Nanobody design against a Thiotrichales zinc-ribbon protein

The target was a zinc-ribbon domain-containing protein from Thiotrichales, possibly just one domain of it.

Target sequence: MQATSSSIKLAMPPCRSCNTERSNEQARFCSNCGASLETRSTYEEIINKDISVLSLTKDRISSIKNNSKIRNIKDILHDLSHKELRSIPQVGEYWAKRIFNLAEEYIS

Starting nanobody sequence: EVQLVESGGGLVQAGGSLRLSCAASGSISTILRMGWYRQAPGKQRVVVASISLGGRTAYSNSVKGRFTISRDNAKNTVYLQMNSLKPEDTAVYYCWLFNLDLESLWGQGTQVTVSS

Computed backbone of the complex, before any changes:
């Protein structure tokens, strides 16, 4: 919601490199300095990627899909306690943490 | 509904220190990134520091070496340790976060005033 201000207040913050306000919520590059901007749409695309983009074997990917509801990156990141990951055969605490960290690194 | 609550602001002499806290309350989706922004009177809101889910930090050049951002994922809280404060650090400091539901939330701000 825009209040009584004369400036447009976007939900996403200004450019971290030059502090120029974003031209709109979907701008992927700063209009002033050209630096990449994190946007809702870029995050939405990334978190909806199939888990096959992660550095895991085909057998591990298949095991995850066959033994859980996990399909995409965001499904892994929802599992903060690693409870769903640890329910998968051959996925103990070490692998649950590793799989979660791979997903986190992917969206960085 | 998630609310961001900032605390720790106040009046401090130049050279002093303050520690800001921002706690996310309510039912909350995974927080992907948190950060601090500040706005001085008549100026635009500018980045101070940010921290990712994995703990990677970034700082504006004006605060590098003086400010430290950290997060406590168990408490859904982000901190900003501000040392060697200068009068130009005077501003309203806002907490910001972005979560897995693709929500971007801003706190209401906490005033930091650094006197000479």
């Amino acid at each position: 919601m825009q209040a009584t201000s004369s400036s447009i207040k976007l939900a996403m913050p200004p450019c971290r490199s030059c502090n120029t306000e974003r031209s709109n919520e979907q701008a992927r590059f700063c209009s002033n300095c050209g630096a990449s901007l994190e946007t809702r749409s870029t995050y939405e695309e990334i978190i909806n990627k199939d888990i096959s983009v992660l550095s895991l074997t085909k057998d591990r990917i298949s095991s995850i899909k066959n033994n859980s509801k996990i399909r995409n990156i965001k499904d892994i990141l929802h599992d903060l306690s690693h409870k769903e990951l640890r329910s998968i055969p051959q996925v103990g605490e070490y692998w649950a943490k590793r799989i979660f960290n791979l997903a986190e690194e992917y969206i960085s | 509904e998630v609310q961001l609550v900032e605390s720790g602001g106040g009046l401090v002499q130049a050279g002093g220190s303050l520690r800001l806290s921002c706690a996310a309350s309510g039912s909350i989706s995974t927080i992907l990134r948190m950060g601090w922004y500040r706005q001085a009177p008549g100026k635009q809101r500018v980045v101070v520091a940010s921290i990712s889910l994995g703990g990677r930090t970034a700082y504006s050049n004006s605060v590098k070496g003086r400010f430290t951002i950290s997060r406590d994922n168990a408490k859904n809280t982000v901190y900003l340790q501000m040392n060697s404060l200068k009068p130009e650090d005077t501003a309203v400091y806002y907490c910001w976060l972005f979560n897995l539901d693709l929500e971007s939330l801003w706190g209401q701000g906490t005033q930091v005033t650094v006197s000479s």

The site on the target combined loop residues, including A11 to R16, N19, E38 and the terminal S108, with helical residues, including R40, Y43, I47, K74, L77, H78, E104 and I107. Numbering runs sequentially along each chain and follows no antibody scheme. All structures and binding outcomes here were computed by a structure prediction model, not measured. Each mutant was made from the best design so far, initially the starting nanobody, and compared with it.

1. The first mutation was L100→Y in the binder's CDR3, where leucine lay against target I47, K74, L77 and H78. Predicted affinity was far lower. The mutant had no reliable docked position, which suggested that this largely nonpolar patch suited a compact aliphatic side chain better than a long aromatic one.

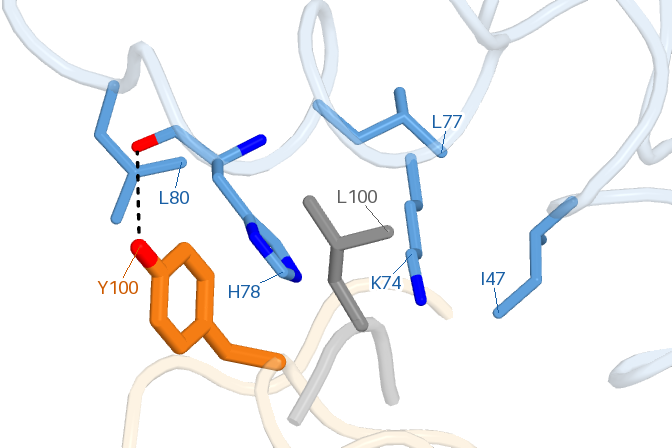
L100→Y is shown beside target I47, K74, L77 and H78, with the old side chain gray, the new one orange and target residues blue. Only one of the repeated predictions is pictured each time, with dashes for its possible hydrogen bonds; some don't hold up in repeat predictions, and the text doesn't count them.

2. R33→L replaced a CDR1 arginine that formed a salt bridge with target E38 but also sat near the like charge of target R16. The mutant underperformed badly in silico, and its placement on the target was uncertain. Leucine cannot pair with a carboxylate, so the salt bridge was probably worth more than any relief from repulsion.

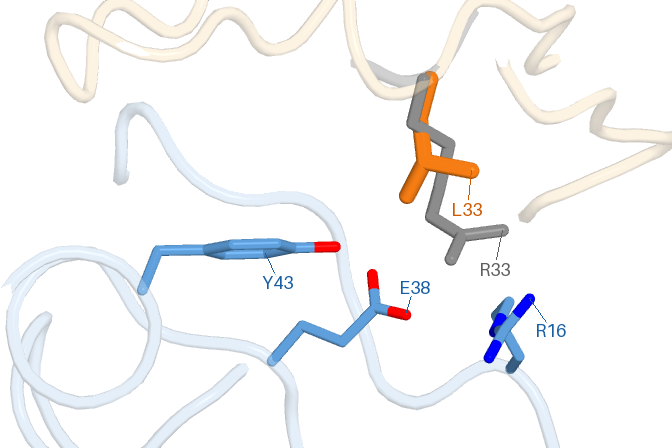
R33→L is laid onto the earlier design's pose, near target R16, E38 and Y43.

3. S50→D in CDR2 was combined with L100→Y. The serine had only grazed target R16, while the leucine occupied the patch between target I47 and H78. Predicted affinity fell sharply. D50 formed a salt bridge with R16, but Y100 packed only on K74, and binder T30 lost its hydrogen bond to the backbone of target L77. Since L100→Y was so costly alone, it could have hidden any effect of the aspartate.

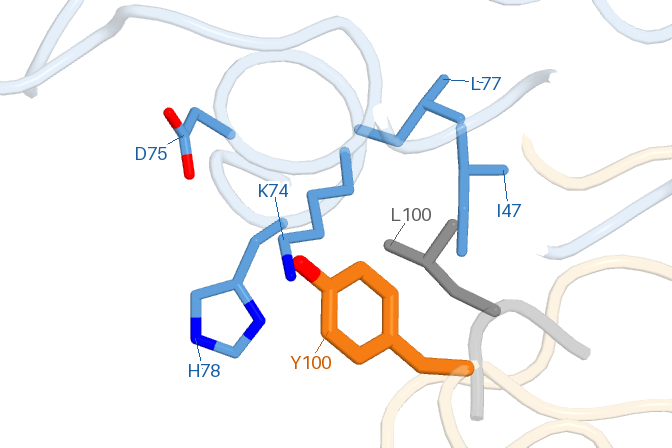
L100→Y is shown among target I47, K74, D75, L77 and H78.

4. This mutant carried R56→S in CDR2 and F98→A in CDR3. The arginine had made a salt bridge to target E104 and a hydrogen bond to S108, and the phenylalanine had rested on target M12, R40 and Y43. In silico, the pair underperformed by a wide margin. The binder shifted, S56 had no stable partner, and A98 merely brushed target P13. Lost polar bonds, lost packing or both could have been responsible.

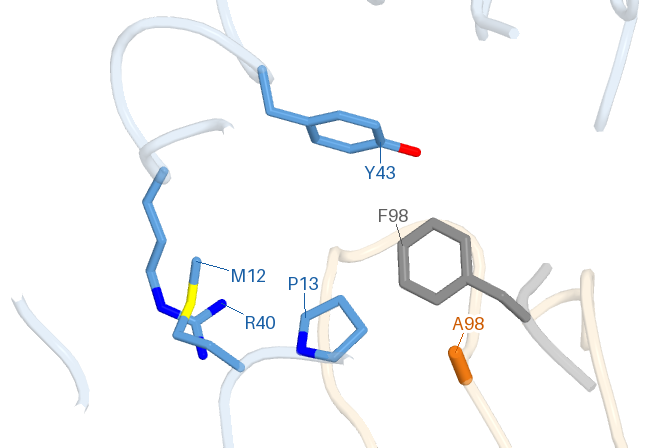
F98→A is shown with target M12, P13, R40 and Y43.

5. F98→M and L100→Y changed two CDR3 residues, the first touching target M12, R40 and Y43, the second I47, K74, L77 and H78. The result was a much lower predicted affinity. In an altered pose, M98 retained only Y43 and Y100 only H78. Both packed less extensively than before, but the tyrosine alone could account for the drop, leaving methionine's effect unknown.

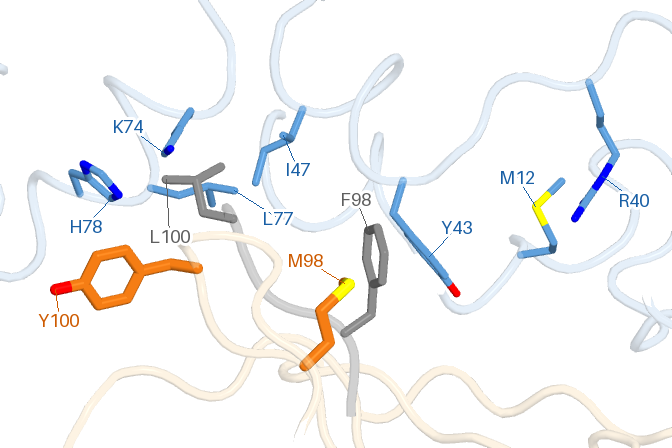
F98→M and L100→Y are shown with target M12, R40, Y43, I47, K74, L77 and H78.

6. W96→F and L100→S shrank two CDR3 side chains. The tryptophan had leaned on target P13, and the leucine on the helical patch around target L77. This mutant greatly underperformed in silico and could not be placed with confidence. Serine was probably too small and polar to stand in for leucine, although the smaller ring at position 96 may also have mattered.

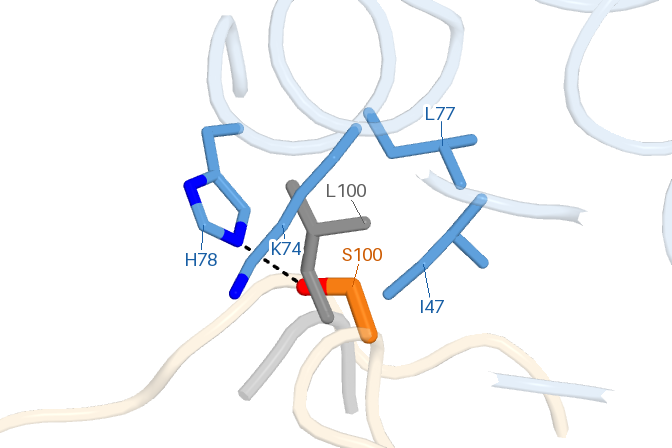
L100→S is shown beside target I47, K74, L77 and H78.

7. L102→E and S104→F lay further along CDR3. The leucine had packed on target Y43 and E44, with a backbone hydrogen bond to R40, and the serine had hydrogen-bonded to the backbone of target A11. Predicted affinity dropped steeply, and no dependable complex emerged. Glutamate may have been repelled by E44, and phenylalanine lacked serine's hydroxyl, but the two effects could not be separated.

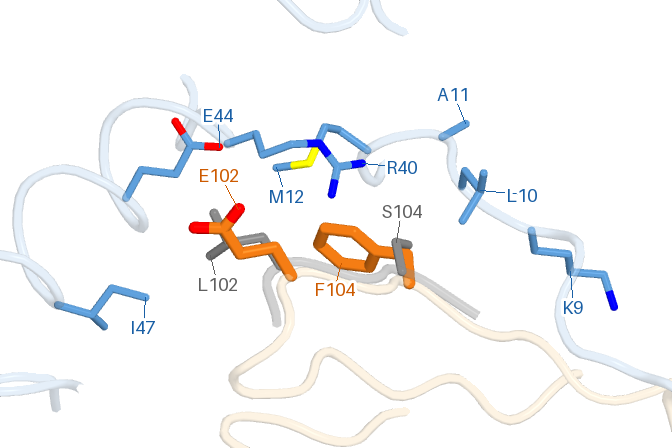
L102→E and S104→F are shown with target residues including A11, M12, R40 and E44.

8. L32→Y in CDR1 was paired with F98→W. The leucine had touched target Y43 and I107, and the phenylalanine target M12, R40 and Y43. Predicted affinity was essentially unchanged, and the starting nanobody remained the best design so far. In a shifted pose, Y32 kept its partners, reached target P13 and hydrogen-bonded to E38, while W98 lay on target L10, M12 and P13. These gains may have been offset by losses at binder T30, W96 and L102.

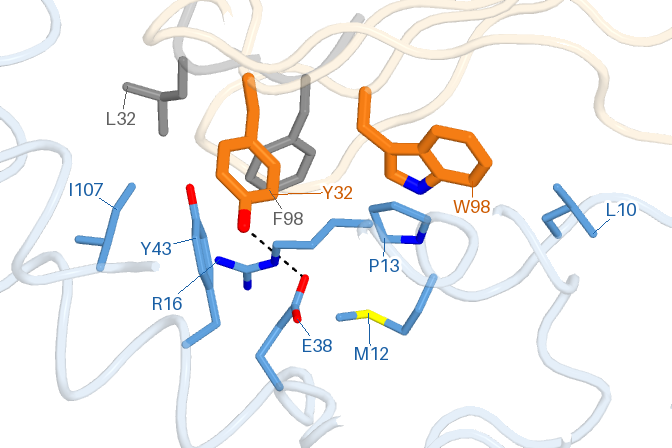
L32→Y and F98→W are shown with target L10, M12, P13, E38, Y43 and I107.

9. The mutations were T30→P in CDR1 and G54→K in CDR2. The threonine had touched target L80 and hydrogen-bonded to the backbone of L77, and the glycine's backbone had bonded to target E104. The mutant underperformed in silico. P30 packed on target H78 and L80, and K54 formed a salt bridge with target E105, but the binder moved and its R56 lost its bonds to E104 and S108. The new contacts apparently did not repay the hydrogen bonds and charge pairing given up.

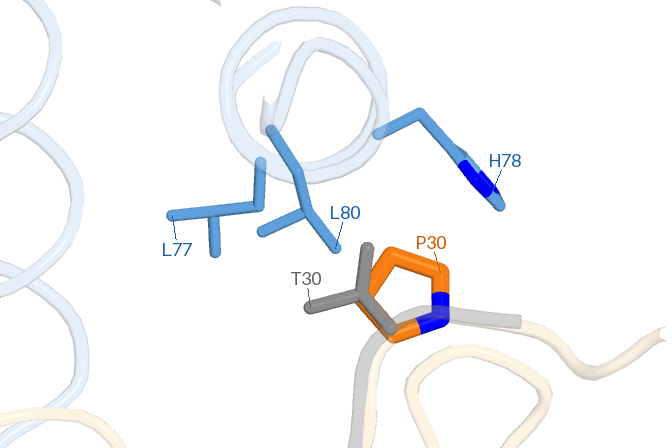
T30→P is shown near target L77, H78 and L80, with the old binder laid onto the new pose.

10. L100→N altered only the CDR3 leucine that met target I47, K74, L77 and H78. Predicted affinity was far lower, and the binding pose was uncertain. Asparagine is close to leucine in size and shape, so the result suggested that nonpolar character mattered here as well as fit. Burying an amide without good hydrogen-bond partners is generally costly.

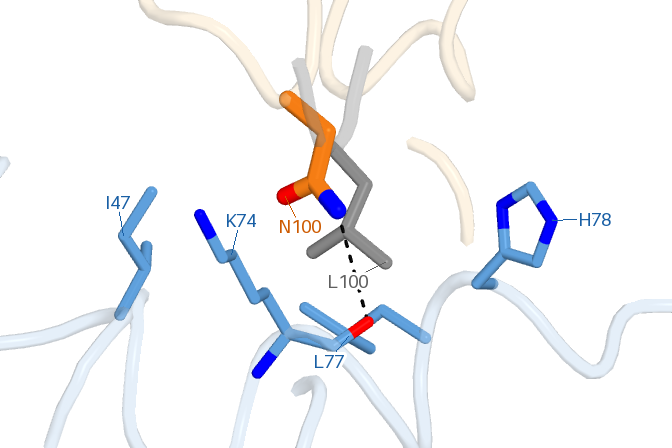
L100→N is shown with target I47, K74, L77 and H78.

11. L32→Y and L100→F replaced two leucines, one lying on target Y43 and I107, the other on the patch from target I47 to H78. The mutant underperformed heavily in silico. The pose shifted, and Y32 added a hydrogen bond to the backbone of I107, while F100 touched L77 and H78 but missed I47 and K74. A flat ring probably fitted that patch poorly even without a hydroxyl, though Y32 may have shared the blame.

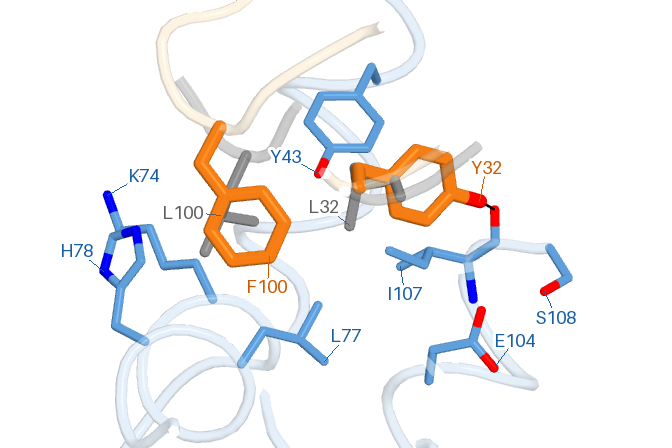
L32→Y and L100→F are shown with target Y43, K74, L77, H78 and I107.

12. G54→N was combined with F98→I. The glycine had offered a backbone hydrogen bond to target E104, and the phenylalanine had covered target M12, R40 and Y43. Predicted affinity was higher, and this became the best design so far. In a shifted pose, N54 packed on target E104 and S108 and hydrogen-bonded to S108, while I98 kept M12 and Y43. Binder L53 gained target L77 and I107, although binder R56 lost its bonds to E104 and S108. A closer fit of CDR2 was a plausible reason, but neither mutation could be credited alone.

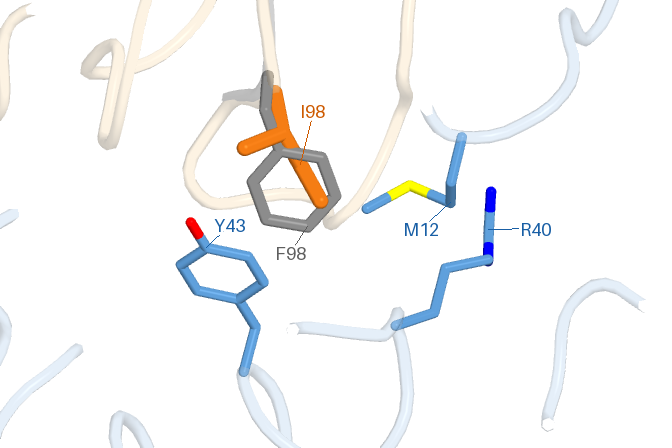
F98→I is shown beside target M12, R40 and Y43.

13. On the design carrying N54 and I98, S50→E replaced the CDR2 serine that scarcely reached target R16. The mutant outperformed its parent in silico and was carried forward. E50 formed a salt bridge with R16, and binder R56 gained a hydrogen bond to the backbone of target S108, while binder Y37 lost contact with target P14. The acid probably helped by giving R16 a partner of opposite charge, a pairing D50 had also made alongside the costly Y100.

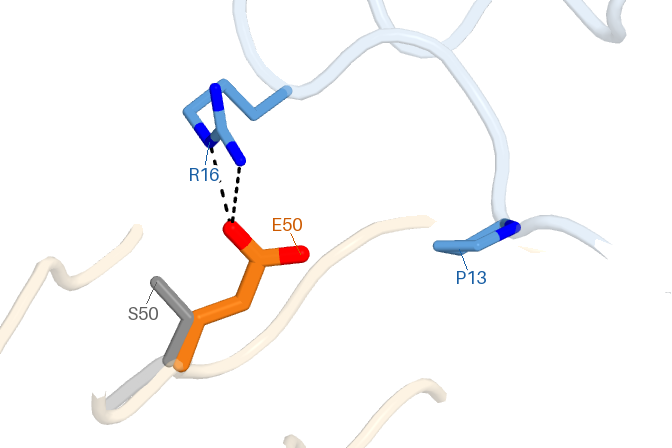
S50→E is shown with target P13 and R16.

14. L53→I and L100→Q were made on the design now carrying E50, N54 and I98. In CDR2, L53 had packed on target L77, E104 and I107, with a backbone hydrogen bond to S108, while L100 still held its helical patch. Predicted affinity was much lower, and no trustworthy pose was found. Glutamine probably suffered from its polarity, as asparagine seemed to, so the isoleucine could not be judged.

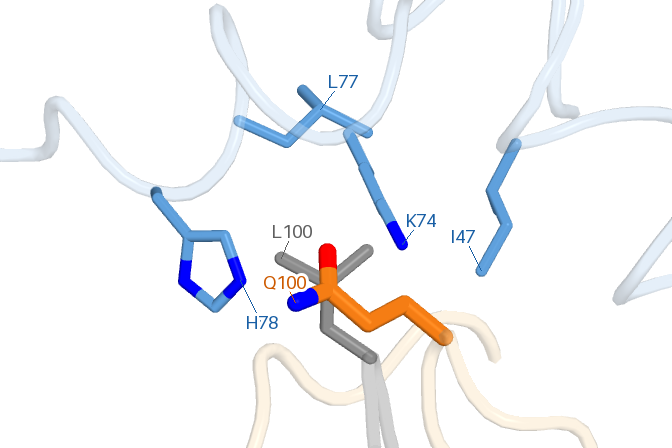
L100→Q is laid onto the earlier design's pose, beside target I47, K74, L77 and H78.

15. L100→Y was tried alone on the updated design, where the leucine again touched target I47, K74, L77 and H78. It underperformed severely in silico. Y100 packed on K74 and H78 and hydrogen-bonded to H78, but lost I47 and L77. Binder L53 also lost L77, and binder T30 lost target L80. The ring seemed to loosen neighboring packing at a cost its hydrogen bond could not cover.

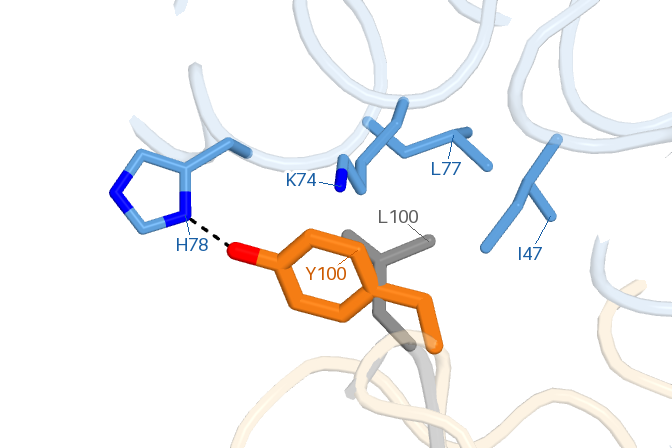
L100→Y is shown among target I47, K74, L77 and H78.

16. L32→Y was the sole mutation, replacing the CDR1 leucine that rested on target Y43 and I107. Predicted affinity came out lower. Y32 kept both partners, added target I47 and hydrogen-bonded to the backbone of I107. However, binder T30 lost its bond to target L77, and binder R33 and N54 lost packing on target E38 and E105, respectively. The larger ring may have gained its contacts at its neighbors' expense.

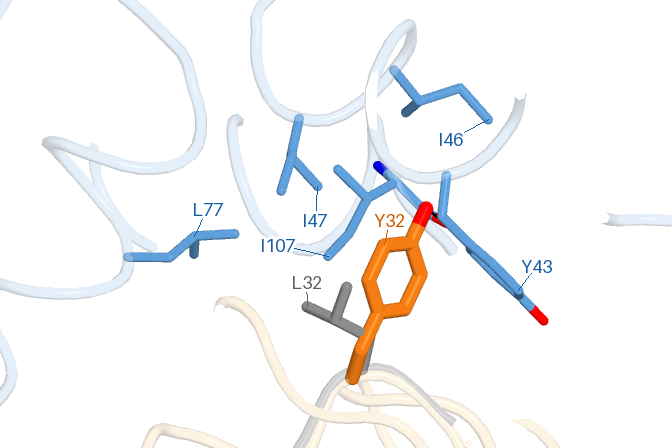
L32→Y is shown with target Y43, I46, I47, L77 and I107.

17. L53→N and N54→H changed adjacent CDR2 residues. The leucine had touched target L77, E104 and I107, the asparagine target E104, E105 and S108, and both had backbone hydrogen bonds to S108. This mutant underperformed in silico. N53 retained only E104 and H54 only E105, and the bonds to S108 disappeared. Lost nonpolar packing and a weaker hold on the target's terminus were both plausible causes.

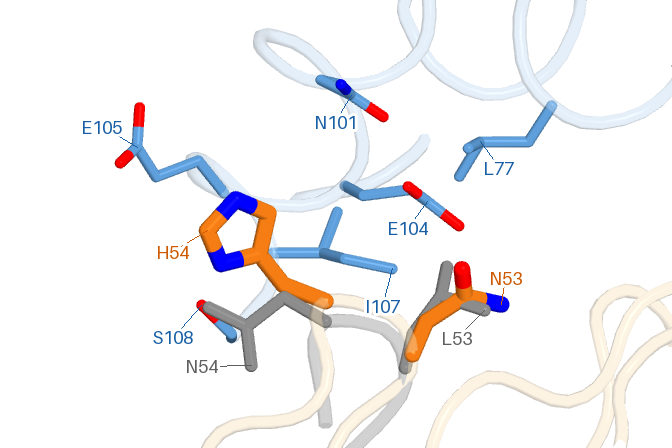
L53→N and N54→H are shown with target L77, E104, E105, I107 and S108.

18. L53→F enlarged the CDR2 leucine that packed on target L77, E104 and I107 and bonded to S108 through its backbone. The mutation lowered predicted affinity. F53 kept the packing partners and added target F100, but the bond to S108 was lost, as was some packing by binder T30, R33 and N54. The extra bulk probably disturbed the way the surrounding loops sat on the target.

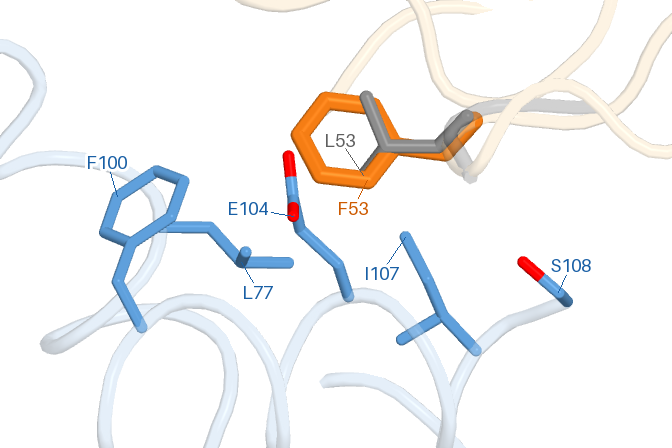
L53→F is shown among target L77, F100, E104, I107 and S108.

19. L32→Y was paired with N54→Y. The leucine had lain on target Y43 and I107, and the asparagine on target E104, E105 and S108, with a backbone hydrogen bond to S108. Predicted affinity was far lower. Y32 again reached target I47, while Y54 lost E105 and the bond to S108. Because L32→Y alone had cost less, the bulky residue at position 54 probably added to the loss.

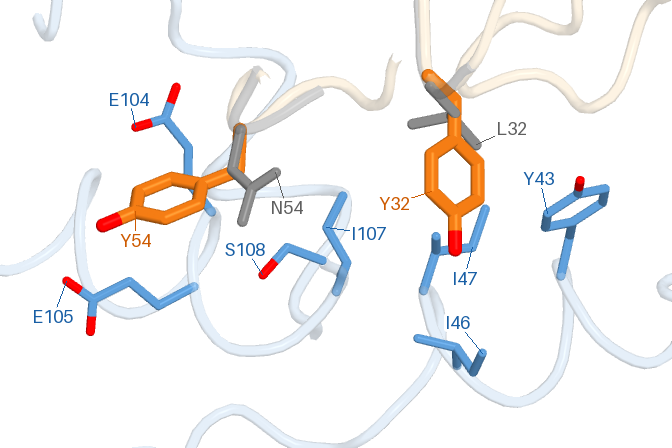
L32→Y and N54→Y are shown with target Y43, I47, E104, E105, I107 and S108.

The best design overall was mutant 13, carrying S50→E, G54→N and F98→I. Its predicted affinity was far higher than that of the starting nanobody, and its interface was modelled with confidence.

Final sequence: EVQLVESGGGLVQAGGSLRLSCAASGSISTILRMGWYRQAPGKQRVVVAEISLNGRTAYSNSVKGRFTISRDNAKNTVYLQMNSLKPEDTAVYYCWLINLDLESLWGQGTQVTVSS

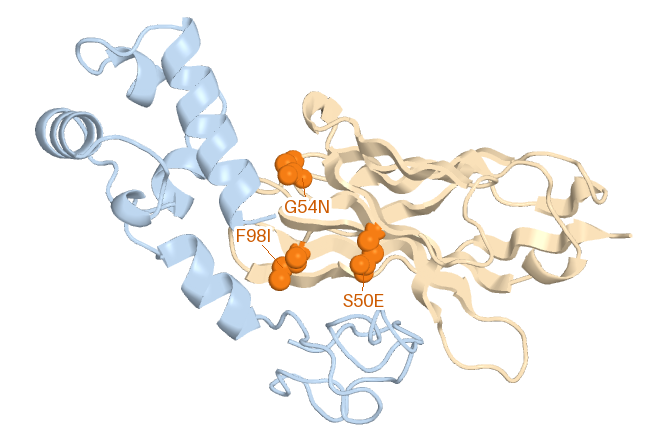
The whole final complex is shown with the target pale blue, the binder pale orange and the side chains that differ from the start as orange spheres.

For this target, the predictions favored aliphatic side chains on the nonpolar surfaces. The clearest case was binder L100 against target I47, K74, L77 and H78, since every mutant with an aromatic or polar residue there fared far worse. Leucine was also preferred to an aromatic ring at binder position 32, against target Y43 and I107, and at position 53, against target L77, E104 and I107. Binder I98 on target M12 and Y43 was favored together with N54, a small polar residue beside target S108.

The predictions also favored complementary charges, with binder R33 facing target E38 and binder E50 facing target R16. Binder T30, W96, L102 and S104 were retained, though they were only ever changed in pairs of mutations. Framework contacts with target A11, P13 and N19 completed the interface but went untested. The changes to avoid were replacing L100, swapping R33 for a nonpolar residue, and adding bulk that gained a local contact while loosening those around it.